# Reading a nanobody interface on RidA

The target is the bacterial enamine deaminase RidA, and the binder is a nanobody.

Target sequence: MQKHLYYVPGVVVSNVTKQIYVSGQNGLRKDTQGRVLNEGDLEDQTRVALEKIETILANAGATLNDVVQVTVFLRDASDRDKHAEIRAKFFKEKQPASTLVGTDFIFKEMLVEINAIAAI

Starting nanobody: QVQLQESGGGLVQAGGSLRLSCAASGTISRIKAMGWYRQAPGKERELVAGIDTMDYTYYADSVKSRFTISRDNAKNTVYLQMNSLKPEDTAVYYCAANNDLSFTGEYWGQGTQVTVSS

Co-folded model of the target and the binder:
Amino acid sequence: MQKHLYYVPGVVVSNVTKQIYVSGQNGLRKDTQGRVLNEGDLEDQTRVALEKIETILANAGATLNDVVQVTVFLRDASDRDKHAEIRAKFFKEKQPASTLVGTDFIFKEMLVEINAIAAI
Amino acid sequence: QVQLQESGGGLVQAGGSLRLSCAASGTISRIKAMGWYRQAPGKERELVAGIDTMDYTYYADSVKSRFTISRDNAKNTVYLQMNSLKPEDTAVYYCAANNDLSFTGEYWGQGTQVTVSS
């Protein structure tokens, strides 16, 4: 089976007119009472975190294709490959530089947190 | 400003069906999620179902398999198909919308009454 790599060792950017630094985004969905609706759902939490990043980038005139680096925090490091497969659906044309680590989070329901740097 | 207009409520016998509609208008380009809440007399408002722009759906346990949420992007309308209705489903149903993927209700409709008789 072919191993899929969803990152590159490094990214070189030249002639940058704007750098965009996106704070860490969690993937939680909530209702009006603050109940987390997607507890235990890594796929949805990863998708939600990336959609939040995409929205922030769009407000700055950028897209996910402009992302040069991500840092991914996972509650369970054994979810690395599952996260990478989900993430690949968002970074279609080029892969960012990537750091992925296991860690504890501020909220118990969090499975993932992602920040990003983009350049255009 | 976002405006939400519910329709389709009414009186139905137990076991029957209703389809609720919620049409969104105004500054709707940023809406990412829409959903339905309900509130029965003496109870807290509860999230019943939700849908986002990527077709993620949420259903409360009490309505799973009986209710289906869907959307028509051309009409900016979300539907709640309610089948196998029970007297416990009697409530005012509210449409809600969000500019993010949560179902916290940034915008609300005025509500439509659903009454299920035994």

The site on RidA combines a loop region, from Leu28 to Asp41, with a helical face that includes Asp44, Arg47, Val48 and Glu51. Numbering is sequential along each chain and follows no antibody scheme. Every structure and outcome here is a computed prediction, unconfirmed by experiment. Each variant changes the nanobody and is compared with the running best, which is initially the starting design.

## 1. Position 103

What does p.Phe103Leu do in CDR3? It makes no appreciable difference in silico, so the starting design stays. Like phenylalanine, leucine rests against target Leu37 and keeps a backbone-to-backbone hydrogen bond with target Lys30. A smaller hydrophobic side chain seems sufficient here.

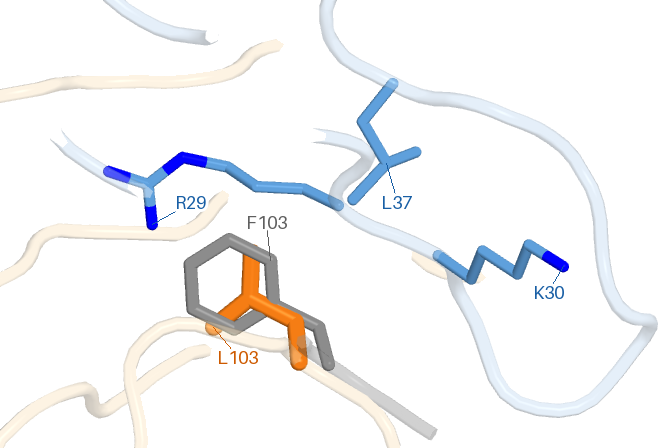
The p.Phe103Leu change beside target Arg29, Lys30 and Leu37, with the old side chain gray, the new one orange and target residues blue. In every panel, a dashed line is a polar contact in that particular model; the text counts only contacts that most of the models share.

## 2. Position 102

How does p.Ser102Asn fare next door? It is predicted to bind better and becomes the running best. Asparagine keeps serine's hydrogen bond to the target Lys30 backbone, although both it and binder Thr104 stop packing against that lysine. Binder Tyr56 gains a hydrogen bond to the target Leu37 backbone, so the benefit may be indirect.

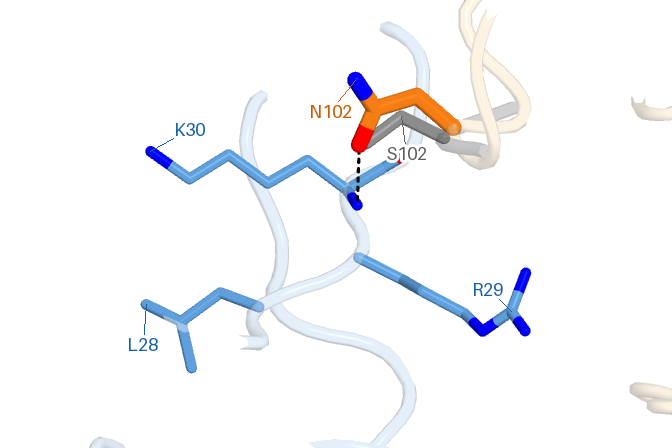
The p.Ser102Asn change with target Leu28, Arg29 and Lys30.

## 3. Position 52

What follows from p.Asp52Asn in CDR2? It is predicted to destabilize the complex severely and is dropped. Aspartate forms a salt bridge with target Arg29, whereas the variant has no reliable docked position. Asparagine is similar in shape but neutral, which suggests that the negative charge is what matters.

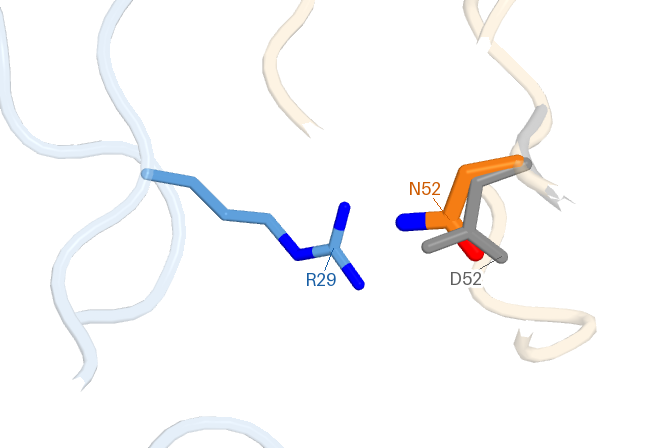
The p.Asp52Asn change, overlaid on the earlier pose, with target Arg29.

## 4. Position 56

Where does p.Tyr56Asn, also in CDR2, lead? It underperforms in silico and is not kept. Tyrosine lies against target Arg29 and Asp44 and hydrogen bonds to the target Leu37 backbone. Asparagine instead touches and hydrogen bonds to target Arg47, which binder Met54 lets go of. The small amide apparently cannot replace the ring's broad surface and reach.

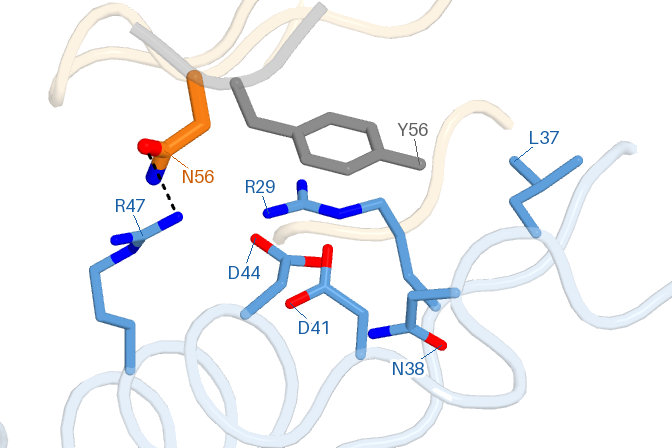
The p.Tyr56Asn change with target Arg29, Leu37, Asp44 and Arg47.

## 5. Position 104

What is the effect of p.Thr104Pro in CDR3? It is computed to be highly unfavorable and is discarded. Threonine sits against target Asp31 and Thr32, but with proline the complex cannot be modelled with confidence. Proline restricts the backbone and has no amide hydrogen, so it may distort the stretch that pairs with the target loop.

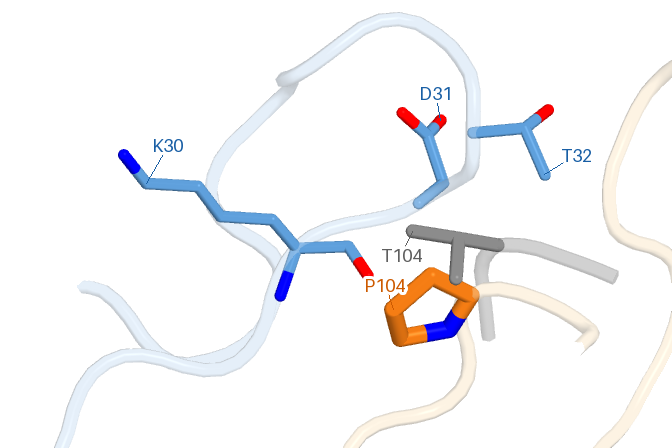
The p.Thr104Pro change with target Lys30, Asp31 and Thr32.

## 6. Positions 56, 58, 101 and 104

How does p.Tyr56Gln/p.Tyr58Met/p.Leu101Thr/p.Thr104Gly compare? It is predicted to bind far worse, and the running best stands. No trustworthy pose emerges. The changes remove the aromatic rings beside target Arg29 and Leu37, shorten the side chain against target Val48 and Glu51, and delete the one against target Asp31 and Thr32. Lost packing is a plausible cause, but no single change can be blamed.

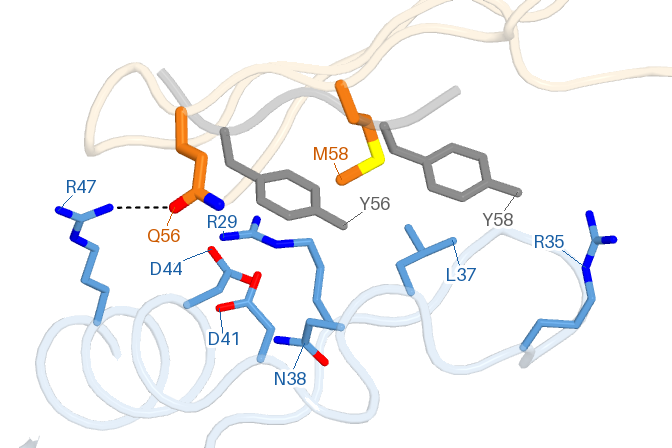
The p.Tyr56Gln and p.Tyr58Met changes with target Arg29, Arg35, Leu37 and Asp44.

## 7. Position 102

What happens when p.Asn102Gln lengthens the side chain? The change is predicted to stabilize the complex and is carried forward. Glutamine retains the hydrogen bond to the target Lys30 backbone, adds one to the target Leu28 backbone and leans on target Arg29. Its extra methylene probably lets the amide reach farther along the loop.

The binder's framework also gains contacts, Arg45 with target Gln33 and Leu47 with target Asp31, while binder Lys32 loses its hydrogen bond to target Thr55.

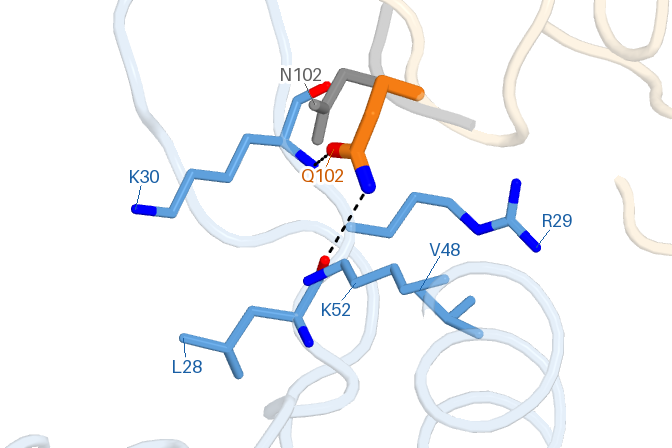
The p.Asn102Gln change with target Leu28, Arg29 and Lys30.

## 8. Positions 54, 100, 102 and 106

What comes of p.Met54Gly/p.Asp100Glu/p.Gln102Ser/p.Glu106Asp? The set is computed to be unfavorable and is left behind. Glycine gives up methionine's packing against target Phe90 and only grazes target Arg47. Serine keeps the bond to target Lys30 but loses target Leu28 and Arg29, and neither new acid holds a steady contact. Binder Lys32 also trades its salt bridge with target Glu51 for a hydrogen bond to target Thr55. Returning to serine probably contributes, although its share is not isolated.

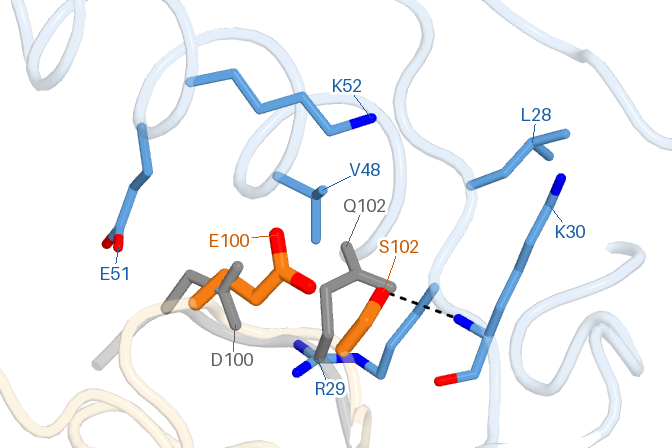
The p.Gln102Ser and p.Asp100Glu changes with target Leu28, Arg29, Lys30 and Glu51.

## 9. Positions 54, 58, 102 and 103

And what of p.Met54Gln/p.Tyr58Trp/p.Gln102Tyr/p.Phe103Ile? It underperforms by a wide margin in silico, so none of it is retained. The nanobody's placement becomes uncertain. Tyrosine removes the amide that bonds to the target backbone at Leu28 and Lys30, and isoleucine branches close to the binder backbone that pairs with the same loop. Either could disturb the fit, as could the CDR2 changes.

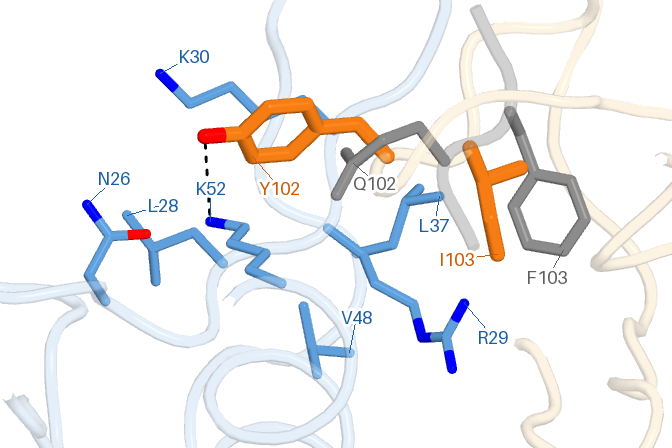
The p.Gln102Tyr and p.Phe103Ile changes with target Leu28, Arg29, Lys30 and Leu37.

## 10. Position 101

How does CDR3 respond to p.Leu101Trp? Predicted binding is much worse, and leucine stays. Tryptophan preserves the backbone hydrogen bond to target Arg29 and the contact with target Glu51, but loses leucine's packing against target Val48. The salt bridge from binder Lys32 to target Glu51 also disappears. The rigid indole may be too bulky to settle against the helix.

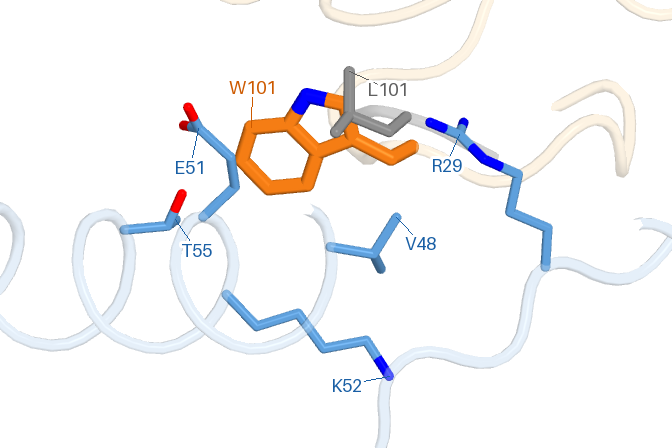
The p.Leu101Trp change with target Arg29, Val48 and Glu51.

## 11. Position 101

What about a positive charge, through p.Leu101Arg? This variant underperforms in silico and is set aside. Arginine keeps the backbone bond to target Arg29 and forms a salt bridge with target Glu51, yet it too loses target Val48. Binder Phe103 also slips off target Arg29. Leucine's hydrophobic fit appears to be worth more than the new ion pair.

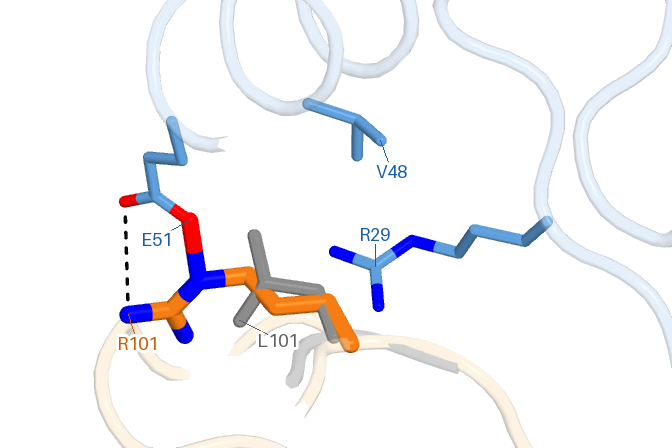
The p.Leu101Arg change with target Arg29, Val48 and Glu51.

## 12. Position 103

How does p.Phe103Leu behave with binder Gln102 beside it? The computed result is again about level, and phenylalanine remains. Leucine holds on to target Leu37 and the backbone bond with target Lys30. It lacks phenylalanine's packing against target Arg29 and backbone bond with target Thr32, so those contacts seem to add little.

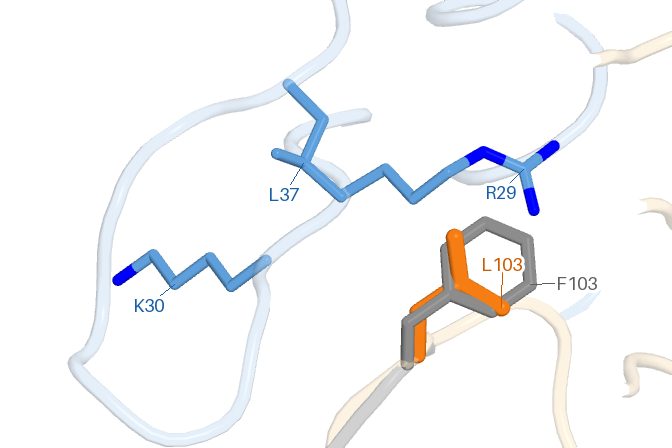
The p.Phe103Leu change with target Arg29, Lys30 and Leu37.

## 13. Positions 54, 58, 99 and 100

What results from p.Met54Glu/p.Tyr58Trp/p.Asn99His/p.Asp100Thr? It outperforms the running best in silico, and the whole set is carried forward. Tryptophan still covers target Leu37 and hydrogen bonds to its backbone, replacing tyrosine's bond to target Arg35. Glutamate loses target Phe90 but stays against target Arg47, with no salt bridge seen. Histidine and threonine only brush target Glu51.

Placing an acid near an arginine and removing one near a glutamate could both help, as could the larger ring. The variant cannot tell these effects apart.

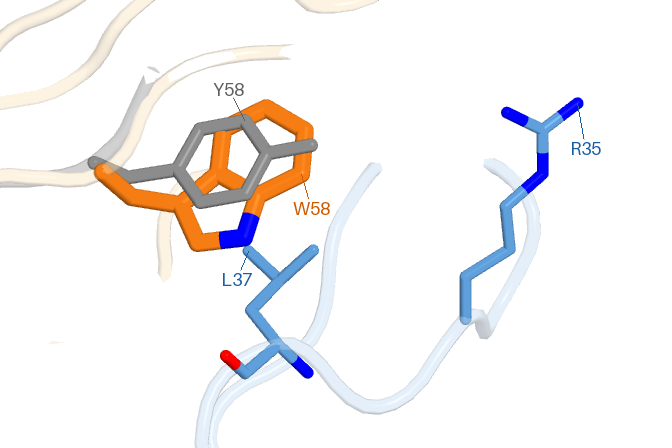
The p.Tyr58Trp change with target Arg35 and Leu37.

## 14. Position 103

What does an acid do here, in p.Phe103Asp? It is predicted to destabilize the complex sharply and is not adopted. Phenylalanine packs against target Arg29 and Leu37, whereas the aspartate variant yields no dependable pose. Even with an arginine nearby, burying a charge against leucine is probably costly.

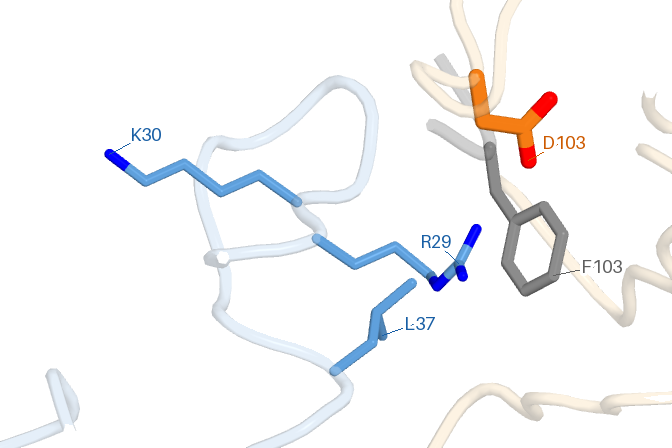
The p.Phe103Asp change with target Arg29, Lys30 and Leu37.

## 15. Position 103

How does the opposite charge, p.Phe103Arg, compare? It is also computed to be strongly unfavorable, leaving phenylalanine in place. Again no convincing complex forms. Arginine would put a charge against target Leu37 and might repel target Arg29. Since leucine is tolerated and neither charge is, hydrophobicity looks like the requirement.

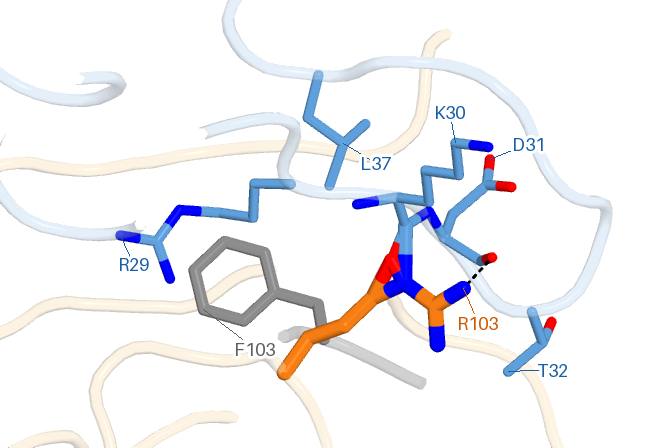
The p.Phe103Arg change with target Arg29, Lys30 and Leu37.

## 16. Positions 52, 101, 103 and 104

Where does p.Asp52Gly/p.Leu101Lys/p.Phe103Lys/p.Thr104Ile leave the design? It is predicted to bind much worse and is dropped. The pose is too uncertain to read. Glycine removes the salt bridges to target Arg29 and Arg47, while lysines replace the hydrophobic residues facing target Val48 and Leu37. Related single changes were unfavorable, so several causes are plausible, and the role of isoleucine is unknown.

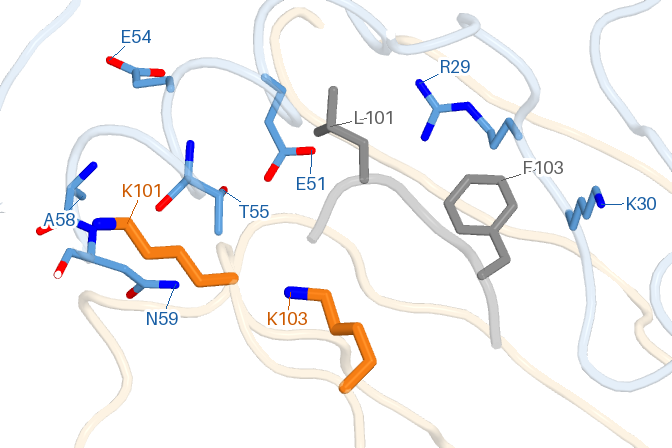
The p.Leu101Lys and p.Phe103Lys changes, overlaid on the earlier pose, with target Arg29, Lys30 and Glu51.

## 17. Positions 32, 100, 102 and 103

What does p.Lys32Ser/p.Thr100Leu/p.Gln102Asp/p.Phe103Leu bring? It underperforms greatly in silico, and the running best is unchanged. No credible binding arrangement is found. Serine in CDR1 cannot keep lysine's salt bridge with target Glu51, and aspartate cannot donate hydrogen bonds to the target backbone as glutamine can. Leucine at binder position 103 was neutral in earlier backgrounds, so suspicion falls on the other changes, without singling one out.

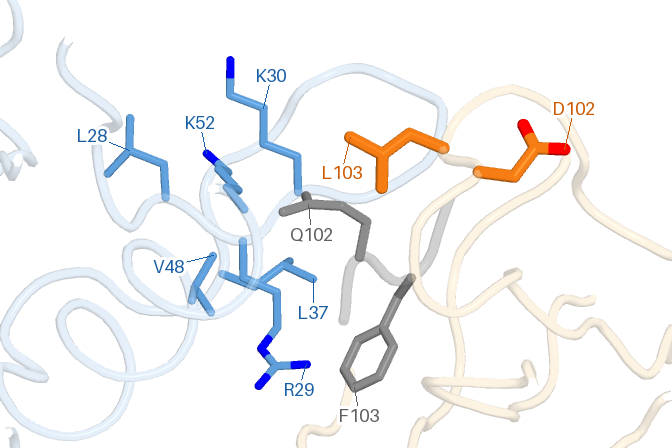
The p.Phe103Leu and p.Gln102Asp changes, overlaid on the earlier pose, with target Leu28, Arg29, Lys30 and Leu37.

## What this target wants from a binder

The best design overall is variant 13, which carries p.Met54Glu/p.Tyr58Trp/p.Asn99His/p.Asp100Thr/p.Ser102Gln relative to the start. It is predicted to bind far better than the starting nanobody, with a confidently modelled interface.

Its sequence: QVQLQESGGGLVQAGGSLRLSCAASGTISRIKAMGWYRQAPGKERELVAGIDTEDYTWYADSVKSRFTISRDNAKNTVYLQMNSLKPEDTAVYYCAANHTLQFTGEYWGQGTQVTVSS

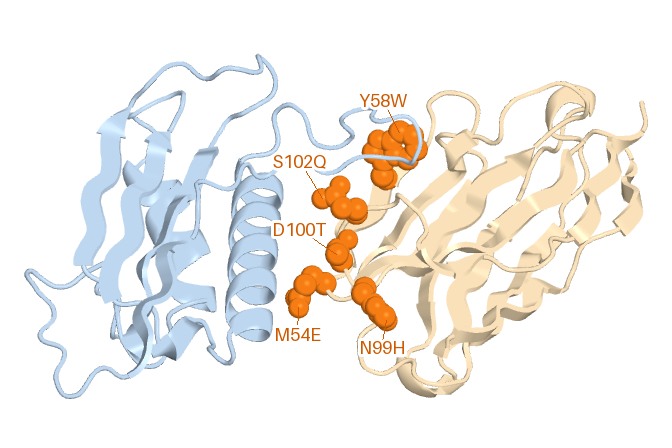
The whole final complex, with the target pale blue, the binder pale orange and side chains that differ from the start as orange spheres.

In the binder's CDR3, the predictions favor leucine at 101 against target Val48, glutamine at 102 to bond with the target loop's backbone, and phenylalanine or leucine at 103 against target Leu37. Threonine at 104 continues the contact along that loop.

In CDR2, they favor aspartate at 52, paired with target Arg29 and Arg47, and tyrosine at 56. Binder Glu54, Trp58, His99 and Thr100 are supported only as a group. Binder Lys32 and the framework residues Tyr37, Glu44 and Leu47 complete the interface, but none is tested alone.

The predictions argue against neutralizing binder position 52, shrinking 56 to asparagine, placing tryptophan or arginine at 101, charging 103 or putting proline at 104.